How do you grip a protein surface where a small patch of leucines is ringed by arginines, glutamates and exposed backbone? A binder has to cover the greasy part while repaying the polar groups for the water they lose. Our target is a CBS domain-containing protein from Eubacteriales, and our binder is a nanobody.

Here is the target: MPSDRRVREIMVSLRDYSAVQAEAPLAEAIRALRESLHQEGRVWYGFHSVLVLDHRQQLVGLLTLRSLLRAIELAELRHDSQLKGSSWGWYYANRVQKNSGLRVKDIMRPLTLATVESEETVFQAAVKMVAHRVNSLPVLEKGRVTGIVRTIDVFQVIGELLSD

And here is the starting nanobody: QVQLQESGGGLVQAGGSLRLSCAASGRTSNIINVGWFRQAPGKEREFVAAIDWRTGSSYDADSVKGRFAISRDNAKNTVYLQMNSLKPEDTAVYYCAALVAVESYSGDYLETYWGQGTQVTVSS

The predicted pose of the binder on its target:
């Protein structure tokens, strides 16, 4: 039954992702996210993430487009009142980086915020995405991240259901 | 598994140059990125530079920007760190590290493989 599809069957492999250092400046975060939007293979336009590593090369977080919104929020808290009202999001985020000293670690999503087990159903993952207001979830197997499931992956399962 | 072998370290005078090499062997198709890190006596390990294996995109730590450049030669499965304008503060053991996707039951785990390190000593 399509309703029995498991997260492990649709998740994206970690090998398909790029990675950045947690200590990297925000300019590198912006560059890495832009480059991730051109990933070949099963690519269509959608949300992408970049893996965040610490100095021991351990996975500690995800960098997402929502992370850039957090950078804007933090820059406003750090006395940059001239940023509001702009309609040029990428220009604005790049300017925020130049003036704030923010690092990837300051804006990333920690791994532990929301996760799903590899044996959970695609529907259970969808419920978690809605509940946590996220477009992707790290997938755990025996306490370790083994893949990423995204809203677009869940949507494709729904499409298969409707085609049947 | 991935195995890493560093080379190119040594003694150099301030202002000089060295090129470090990190040769990767084994299951190199699963490498996500390769980085250079360094550790001076009594200090914590510090990030130096990294290069994405698939795309070739790279970035450097602020402390070495403009002086060090990371690059790769895909044909040789080798990553280089070109170190110019060396300072005594650059004295450290330099390690390369590979982040590798290793097959698990349901997907991939991330594993890190470290080289043994190569000493760089910059005399004043």
């Amino acid at each position: 039954m399509p309703s029995d599809r498991r997260v492990r069957e649709i998740m994206v492999s970690l090998r398909d992702y790029s990675a950045v250092q947690a200590e990297a400046p925000l300019a590198e975060a912006i560059r890495a996210l832009r480059e991730s939007l051109h990933q070949e293979g099963r690519v269509w336009y959608g949300f992408h993430s970049v893996l965040v590593l610490d100095h021991r090369q351990q996975l500690v977080g995800l960098l997402t487009l929502r992370s850039l919104l957090r950078a804007i929020e933090l820059a406003e808290l750090r006395h940059d009142s001239q940023l509001k009202g702009s309609s040029w999001g990428w220009y604005y985020a790049n300017r925020v980086q130049k003036n704030s000293g923010l690092r990837v670690k300051d804006i990333m999503r920690p791994l532990t915020l929301a996760t799903v087990e590899s044996e959970e159903t695609v529907f259970q993952a969808a419920v978690k995405m809605v509940a946590h207001r996220v477009n992707s979830l790290p997938v755990l197997e025996k306490g370790r991240v083994t893949g990423i499931v995204r809203t677009i992956d869940v949507f494709q399962v729904i499409g298969e259901l409707l085609s049947d | 598994q991935v195995q890493l072998q560093e080379s190119g370290g040594g003694l150099v005078q301030a202002g000089g140059s060295l090129r470090l090499s990190c040769a990767a062997s084994g299951r190199t198709s699963n490498i996500i990125n390769v980085g250079w890190f360094r550790q001076a006596p009594g200090k914590e390990r510090e990030f130096v530079a990294a290069i994405d294996w698939r795309t070739g995109s790279s970035y450097d730590a602020d402390s070495v920007k403009g002086r060090f450049a990371i690059s790769r030669d895909n044909a040789k499965n080798t990553v280089y760190l070109q170190m110019n304008s060396l300072k005594p503060e650059d004295t450290a053991v330099y390690y390369c590290a590979a982040l590798v996707a290793v097959e698990s039951y349901s997907g991939d785990y991330l594993e890190t493989y470290w080289g043994q390190g190569t000493q760089v000593t910059v005399s004043s």

Numbering runs sequentially along each chain, with no antibody scheme. All structures and binding changes come from computation, and nothing has been measured. Mutated residues always belong to the binder, and the partners they touch belong to the target. Each design is made from the current lead and compared with it.

We begin with arginine in place of Ile32, asparagine in place of Tyr105, leucine in place of Gly107 and aspartate in place of Tyr109. Ile32 rests on the target's Arg15, Tyr105 grazes Glu119 and Glu141, Gly107's backbone hydrogen-bonds to Thr146, and Tyr109 bonds to Glu141 while covering Arg144 and Thr146. For this variant, predicted binding deteriorates sharply, and no reliable pose emerges. Placing like charges beside Arg15 and Glu141 may contribute.

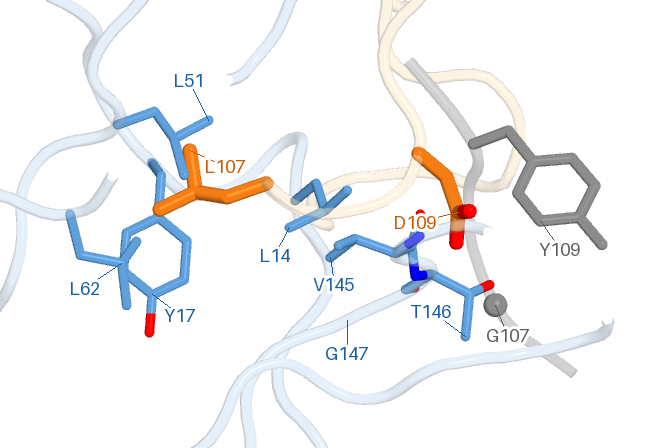
Aspartate 109 and leucine 107 overlaid on the lead's pose near Leu14, Val145 and Thr146, with old side chains gray, new ones orange and target residues blue. The close-ups each come from a single predicted structure, whose polar contacts are dashed; a bond that most other predictions lack is treated as absent in the text.

Next come asparagine in place of Asp52, glycine in place of Arg54, serine in place of Tyr105 and phenylalanine in place of Leu110. Asp52 bonds to the target's Ser18, Arg54 to the backbone of Asp16, and Leu110 nestles against Leu14 and Leu59. Our model estimates greatly diminished binding and cannot place the nanobody with confidence. Both CDR2 and CDR3 change, so the cause stays open.

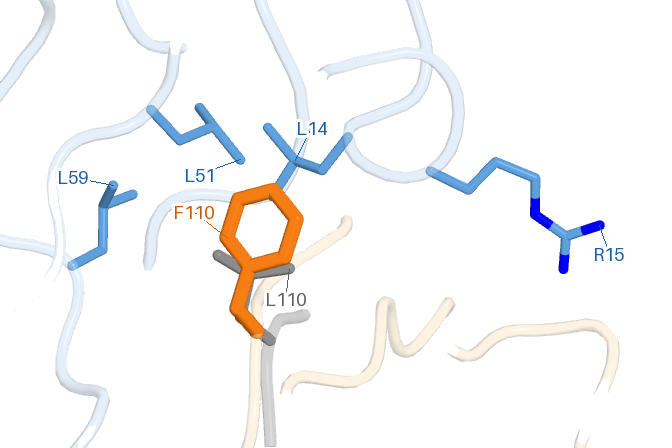
Phenylalanine 110 overlaid on the lead's pose among Leu14, Leu51 and Leu59.

Now take tyrosine in place of Ser57, histidine in place of Tyr59, glycine in place of Ser106 and methionine in place of Tyr109. Ser57 bonds to the target's Glu35, Tyr59 lies along Val20, Gln21 and Glu28, and Ser106 and Tyr109 both bond to Glu141. Predicted binding suffers badly, with no dependable pose. Removing the hydroxyls around Glu141 is one plausible cause.

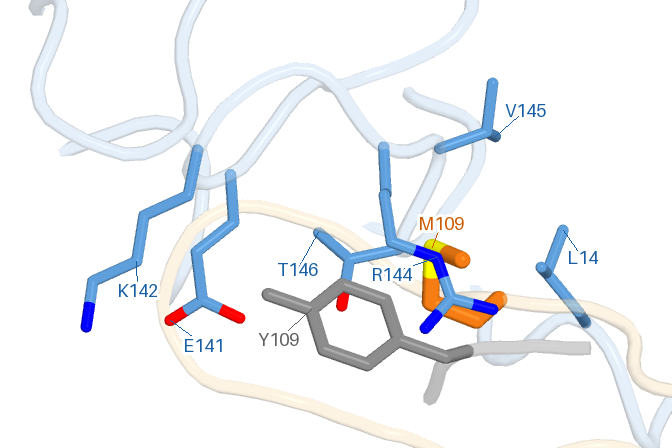
Methionine 109 overlaid on the lead's pose beside Glu141, Arg144 and Thr146.

Consider lysine in place of both Arg54, which bonds to Asp16's backbone, and Tyr105, at the edge of the interface. The model flags a possible affinity gain, and this becomes the current lead. Both lysines touch the target only lightly. Elsewhere, the binder's Asp108 settles against Ser13 and Leu14 and bonds to Leu14's backbone, while Ser106 and Gly107 lose backbone bonds. The benefit may come from CDR3 reseating, though neither lysine can claim it alone.

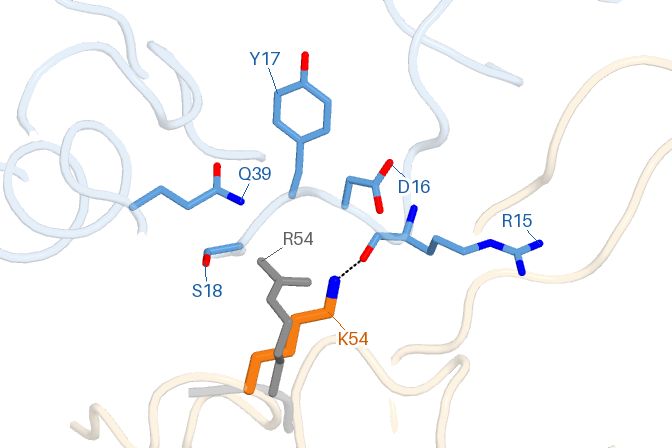
Lysine in place of Arg54, near Arg15, Asp16 and Ser18.

With both lysines carried forward, we try leucine in place of Ala101 and asparagine in place of Asp108. Ala101 sits against the target's Arg15, while Asp108 forms a salt bridge with that arginine and bonds to Ser13, Leu14 and Thr146. Should these mutations be made, recognition is expected to deteriorate severely. No convincing complex forms, perhaps because Arg15 loses its countercharge and is crowded as well.

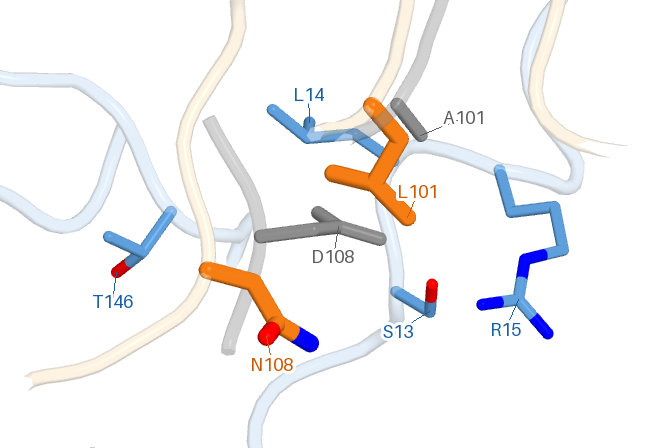
Asparagine 108 and leucine 101 with Ser13, Leu14, Arg15 and Thr146.

What about tryptophan in place of Leu99 and isoleucine in place of Ser106? Leu99 meets the target's Leu53, and Ser106 touches Arg8 and bonds to Glu141. Binding probably deteriorates a great deal, as the model finds no settled pose. The indole may be too large, and isoleucine cannot donate a side-chain hydrogen bond.

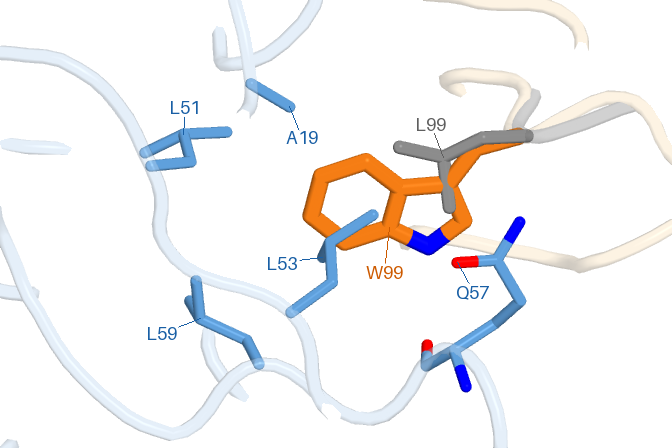
Tryptophan in place of Leu99, near Leu51, Leu53 and Leu59.

The next design has leucine in place of Ile32, alanine in place of Ser57, arginine in place of Lys105 and aspartate in place of Glu111. The old residues respectively contact the target's Arg15, bond to Glu35, brush Glu141 and pair with Arg144. Our model estimates much weaker binding. Leu32, Arg105 and Asp111 keep those partners, but the Glu35 bond disappears and Asp108 loosens from Ser13 and Leu14. These modest shifts don't fully explain so large a drop.

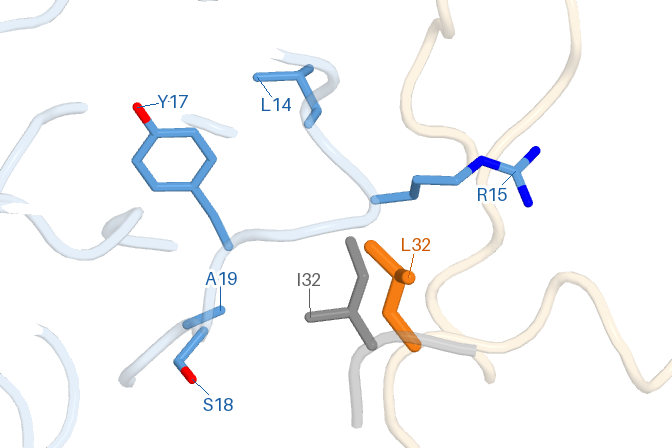
Leucine in place of Ile32, beside Arg15, Tyr17 and Ser18.

Then we have valine in place of Ile32, glutamine in place of Leu99, glycine in place of Ser104 and arginine in place of Lys105. Ile32 and Leu99 lean on the target's Arg15 and Leu53, Ser104 bonds to Glu141 and Thr146, and Lys105 is peripheral. Predicted binding suffers heavily, and the pose is uncertain. A polar amide against leucine, or the missing serine hydroxyl, could be responsible.

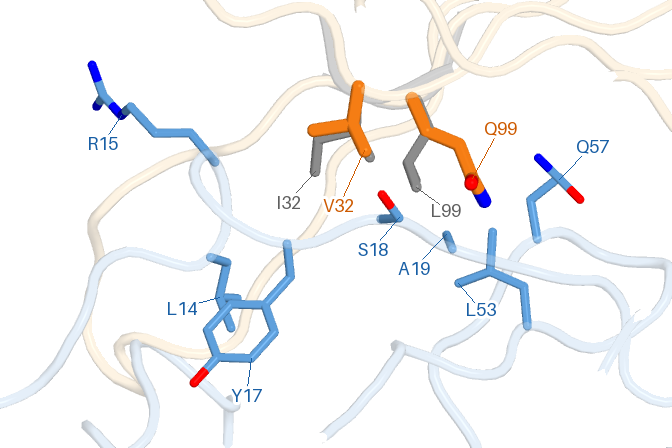
Glutamine 99 and valine 32 overlaid on the lead's pose near Arg15, Ala19 and Leu53.

Now try asparagine in place of Asp52, threonine in place of Ser58, serine in place of Lys105 and phenylalanine in place of Leu110. Ser58 and Lys105 only skim the target, whereas Asp52 holds Ser18 and Leu110 sits on the leucine patch. The model flags a possible large affinity loss and offers no trustworthy pose. Asn52, Ser105 and Phe110 have appeared together before, so we still cannot separate them.

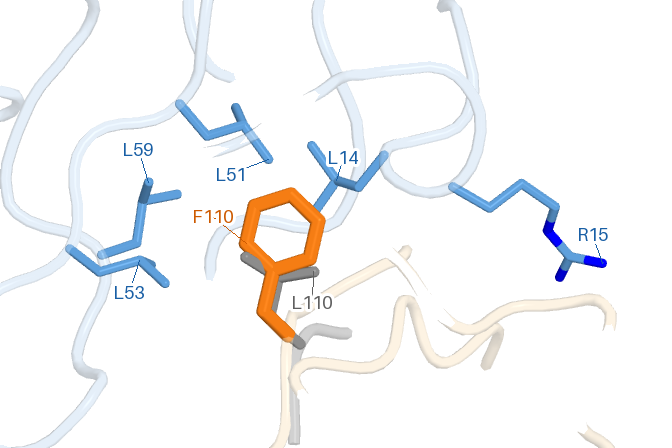
Phenylalanine 110 overlaid on the lead's pose near Leu14, Leu53 and Leu59.

Take aspartate in place of Asn30, which bonds to the target's Arg15, with threonine in place of Ser58, which grazes Glu28 and Arg31. Recognition is expected to continue essentially unaltered, so the lead stays. Asp30 makes a salt bridge with Arg15 and Thr58 remains marginal, while Asp108 loses some packing. An exposed ion pair may gain little over the hydrogen bond it replaces.

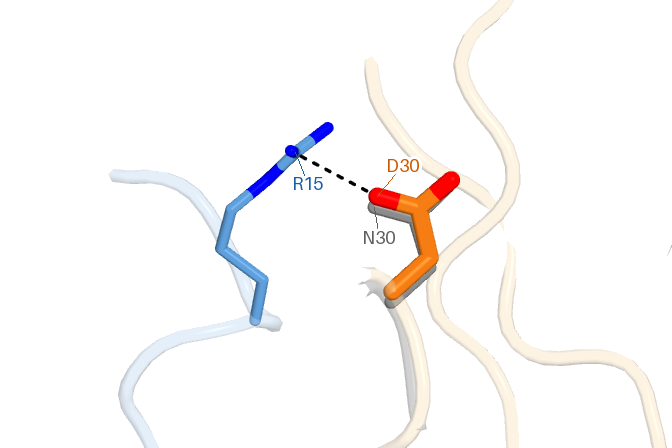
Aspartate in place of Asn30, beside Arg15.

Next are methionine in place of Ser57, aspartate in place of Gly107, serine in place of Asp108 and isoleucine in place of Leu110. Ser57 bonds to the target's Glu35, Gly107 brushes Met11 and Thr146, Asp108 ties Arg15 to its neighbors, and Leu110 contacts Leu14 and Leu59. Binding probably deteriorates steeply, with no credible pose. Losing Asp108's carboxylate is again a suspect, as is reshaping the adjacent loop.

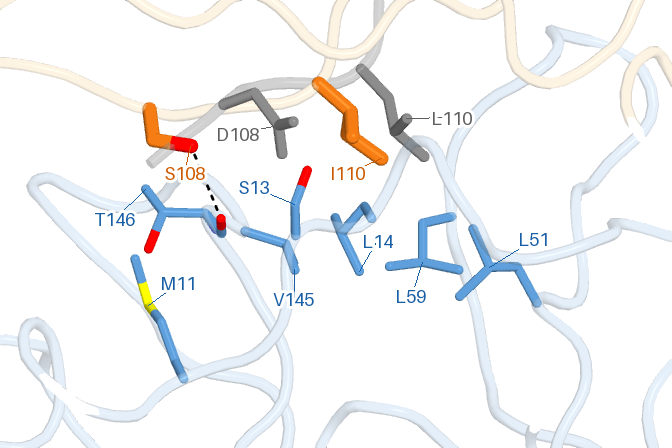
Serine 108 and isoleucine 110 near Ser13, Leu14, Leu59 and Thr146.

Here we put arginine in place of Lys54, which lightly touches the target's Arg15 and Asp16, and leucine in place of Ala101, which lies against Arg15. Our model estimates greatly diminished binding and leaves the pose unresolved. The starting nanobody accommodates Arg54, so suspicion falls on Leu101, which probably needs more room than Arg15 allows.

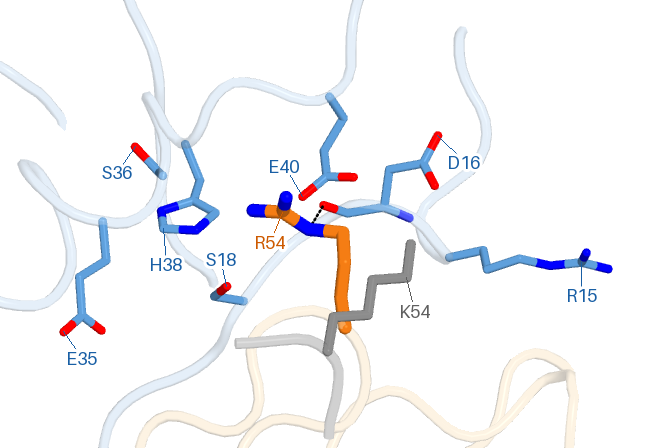
Arginine in place of Lys54, near Arg15, Asp16 and Glu35.

Now pair threonine in place of Ser58, at the rim, with phenylalanine in place of Leu110, on the target's Leu14 and Leu59. Predicted binding suffers greatly, and no firm pose appears. Because Thr58 is tolerated alongside Asp30, phenylalanine is the likely culprit. Hydrophobicity alone seems insufficient here, since a rigid ring may not fit where leucine does.

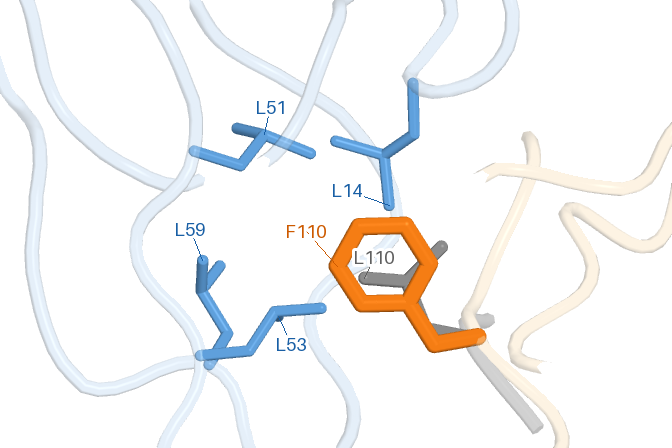
Phenylalanine in place of Leu110, among Leu14, Leu51, Leu53 and Leu59.

Suppose we put tryptophan in place of both Asn33 and Ser58, which have only glancing contacts, the former near the target's Ala19 and the latter near Glu28 and Arg31. The flag is for a possible major affinity loss, with no well-defined complex. A light contact evidently need not mean room for an indole.

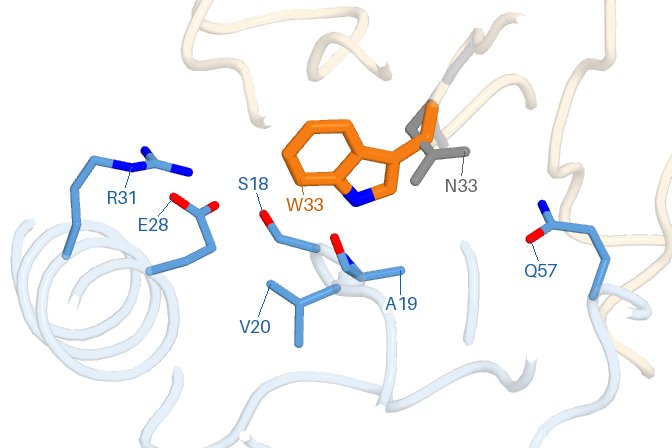
Tryptophan 33 overlaid on the lead's pose near Ser18, Ala19 and Gln57.

Then comes aspartate in place of Asn33, near the target's Ala19, with tryptophan in place of Tyr59, which bonds to Gln21's backbone and rests on Ala24 and Glu28. Recognition is predicted to deteriorate drastically, leaving no reliable pose. Either a partly buried charge or the larger ring without its hydroxyl could be the reason.

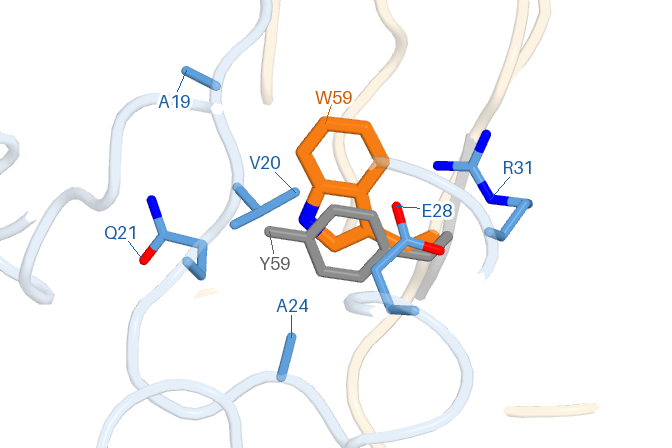
Tryptophan 59 overlaid on the lead's pose beside Gln21, Ala24 and Glu28.

We turn to threonine in place of Ser58 and proline in place of Glu103, which just brushes the target's Arg15. For this variant, predicted binding improves, and it becomes the current lead. Thr58 only grazes Arg31 and Pro103 makes no lasting contact, yet the binder's Phe37 now reaches Gln21, Tyr59 reaches Val20 and Leu110 reaches Leu51. Proline may steady CDR3 in a useful shape, although it is never tested alone.

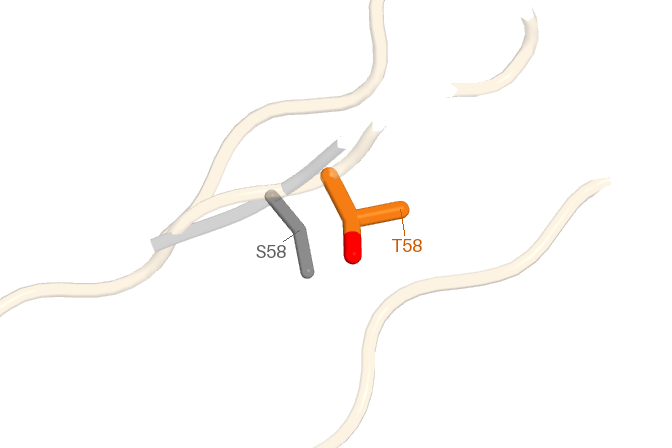
Threonine in place of Ser58, with no target residue close enough to draw.

Keeping those mutations, we add serine in place of Asn33, serine in place of Asp52, glycine in place of Ser57 and asparagine in place of Thr112. The old residues respectively brush the target's Ala19, bond to Ser18, bond to Glu35 and lie against Gln57. Our model estimates boosted binding, giving a new lead. Ser33, Asn112 and the backbone of the binder's Gly35 now bond to the target's Gln57, and Ser52 bonds to Ala19's backbone. Phe47 gains contact with His55 and Ala50 with Gln21, while the bonds from positions 30 and 57 and some aromatic packing are lost. Smaller side chains may let Gln57 settle into a polar cradle, but the credit is shared.

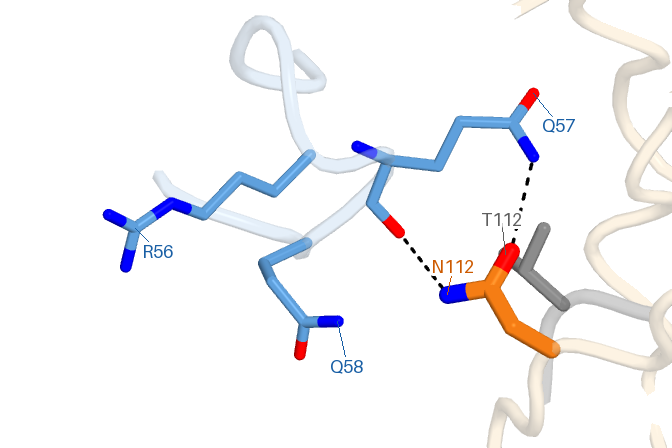
Asparagine in place of Thr112, beside Arg56, Gln57 and Gln58.

From there we try asparagine in place of Ser52, leucine in place of Ala101, threonine in place of Ser104 and phenylalanine in place of Leu110. These positions hold the target's Ala19 backbone, Arg15, Glu141 with Thr146, and the leucine patch. Predicted binding suffers severely, without a dependable pose. Every mutation adds bulk, and Leu101 and Phe110 are already suspect.

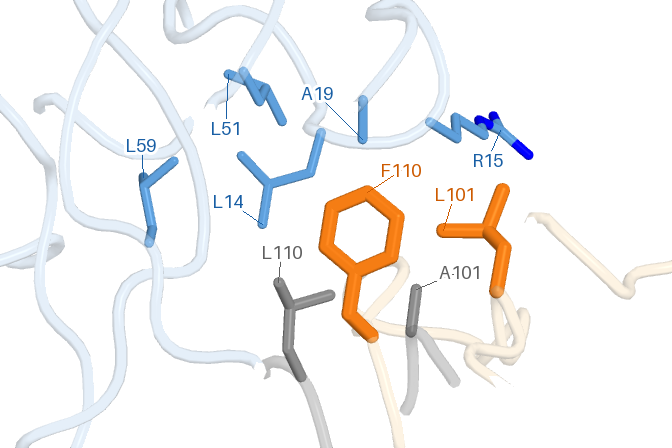
Phenylalanine 110 and leucine 101 near Leu14, Arg15, Leu51 and Leu59.

The best design overall therefore carries Ser33, Ser52, Lys54, Gly57, Thr58, Pro103, Lys105 and Asn112. Its modelled interface is confident, and its predicted binding is far better than the starting nanobody's.

Its sequence is: QVQLQESGGGLVQAGGSLRLSCAASGRTSNIISVGWFRQAPGKEREFVAAISWKTGGTYDADSVKGRFAISRDNAKNTVYLQMNSLKPEDTAVYYCAALVAVPSKSGDYLENYWGQGTQVTVSS

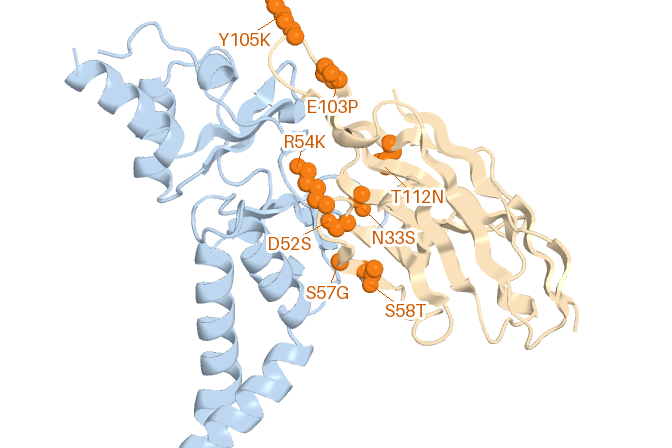
The final complex, with the target pale blue, the binder pale orange and side chains that differ from the start as orange spheres.

So what does this target want? The predictions favor a closely fitted CDR3. Leucines at binder positions 99 and 110 cover the target's leucine patch, and a small alanine at 101 sits against Arg15. Asp108 pairs with Arg15 and bonds to Ser13, Leu14 and Thr146, while Glu111 pairs with Arg144. Ser104, Ser106 and Tyr109 supply hydrogen bonds around Glu141.

Around that core, the predictions favor compact polar side chains: Ser33 and Asn112 for the target's Gln57, and Ser52 for the backbone of Ala19. Ile32 stays against Arg15, and Phe47 and Tyr59 against Gln21. The gains accompany mutations at the margins, including the lysines and the proline, though always in combination.

The best-supported warnings are against phenylalanine at 110 and leucine at 101. With less certainty, the predictions also discourage adding tryptophans, removing Asp108's charge and stripping the hydroxyls near Glu141.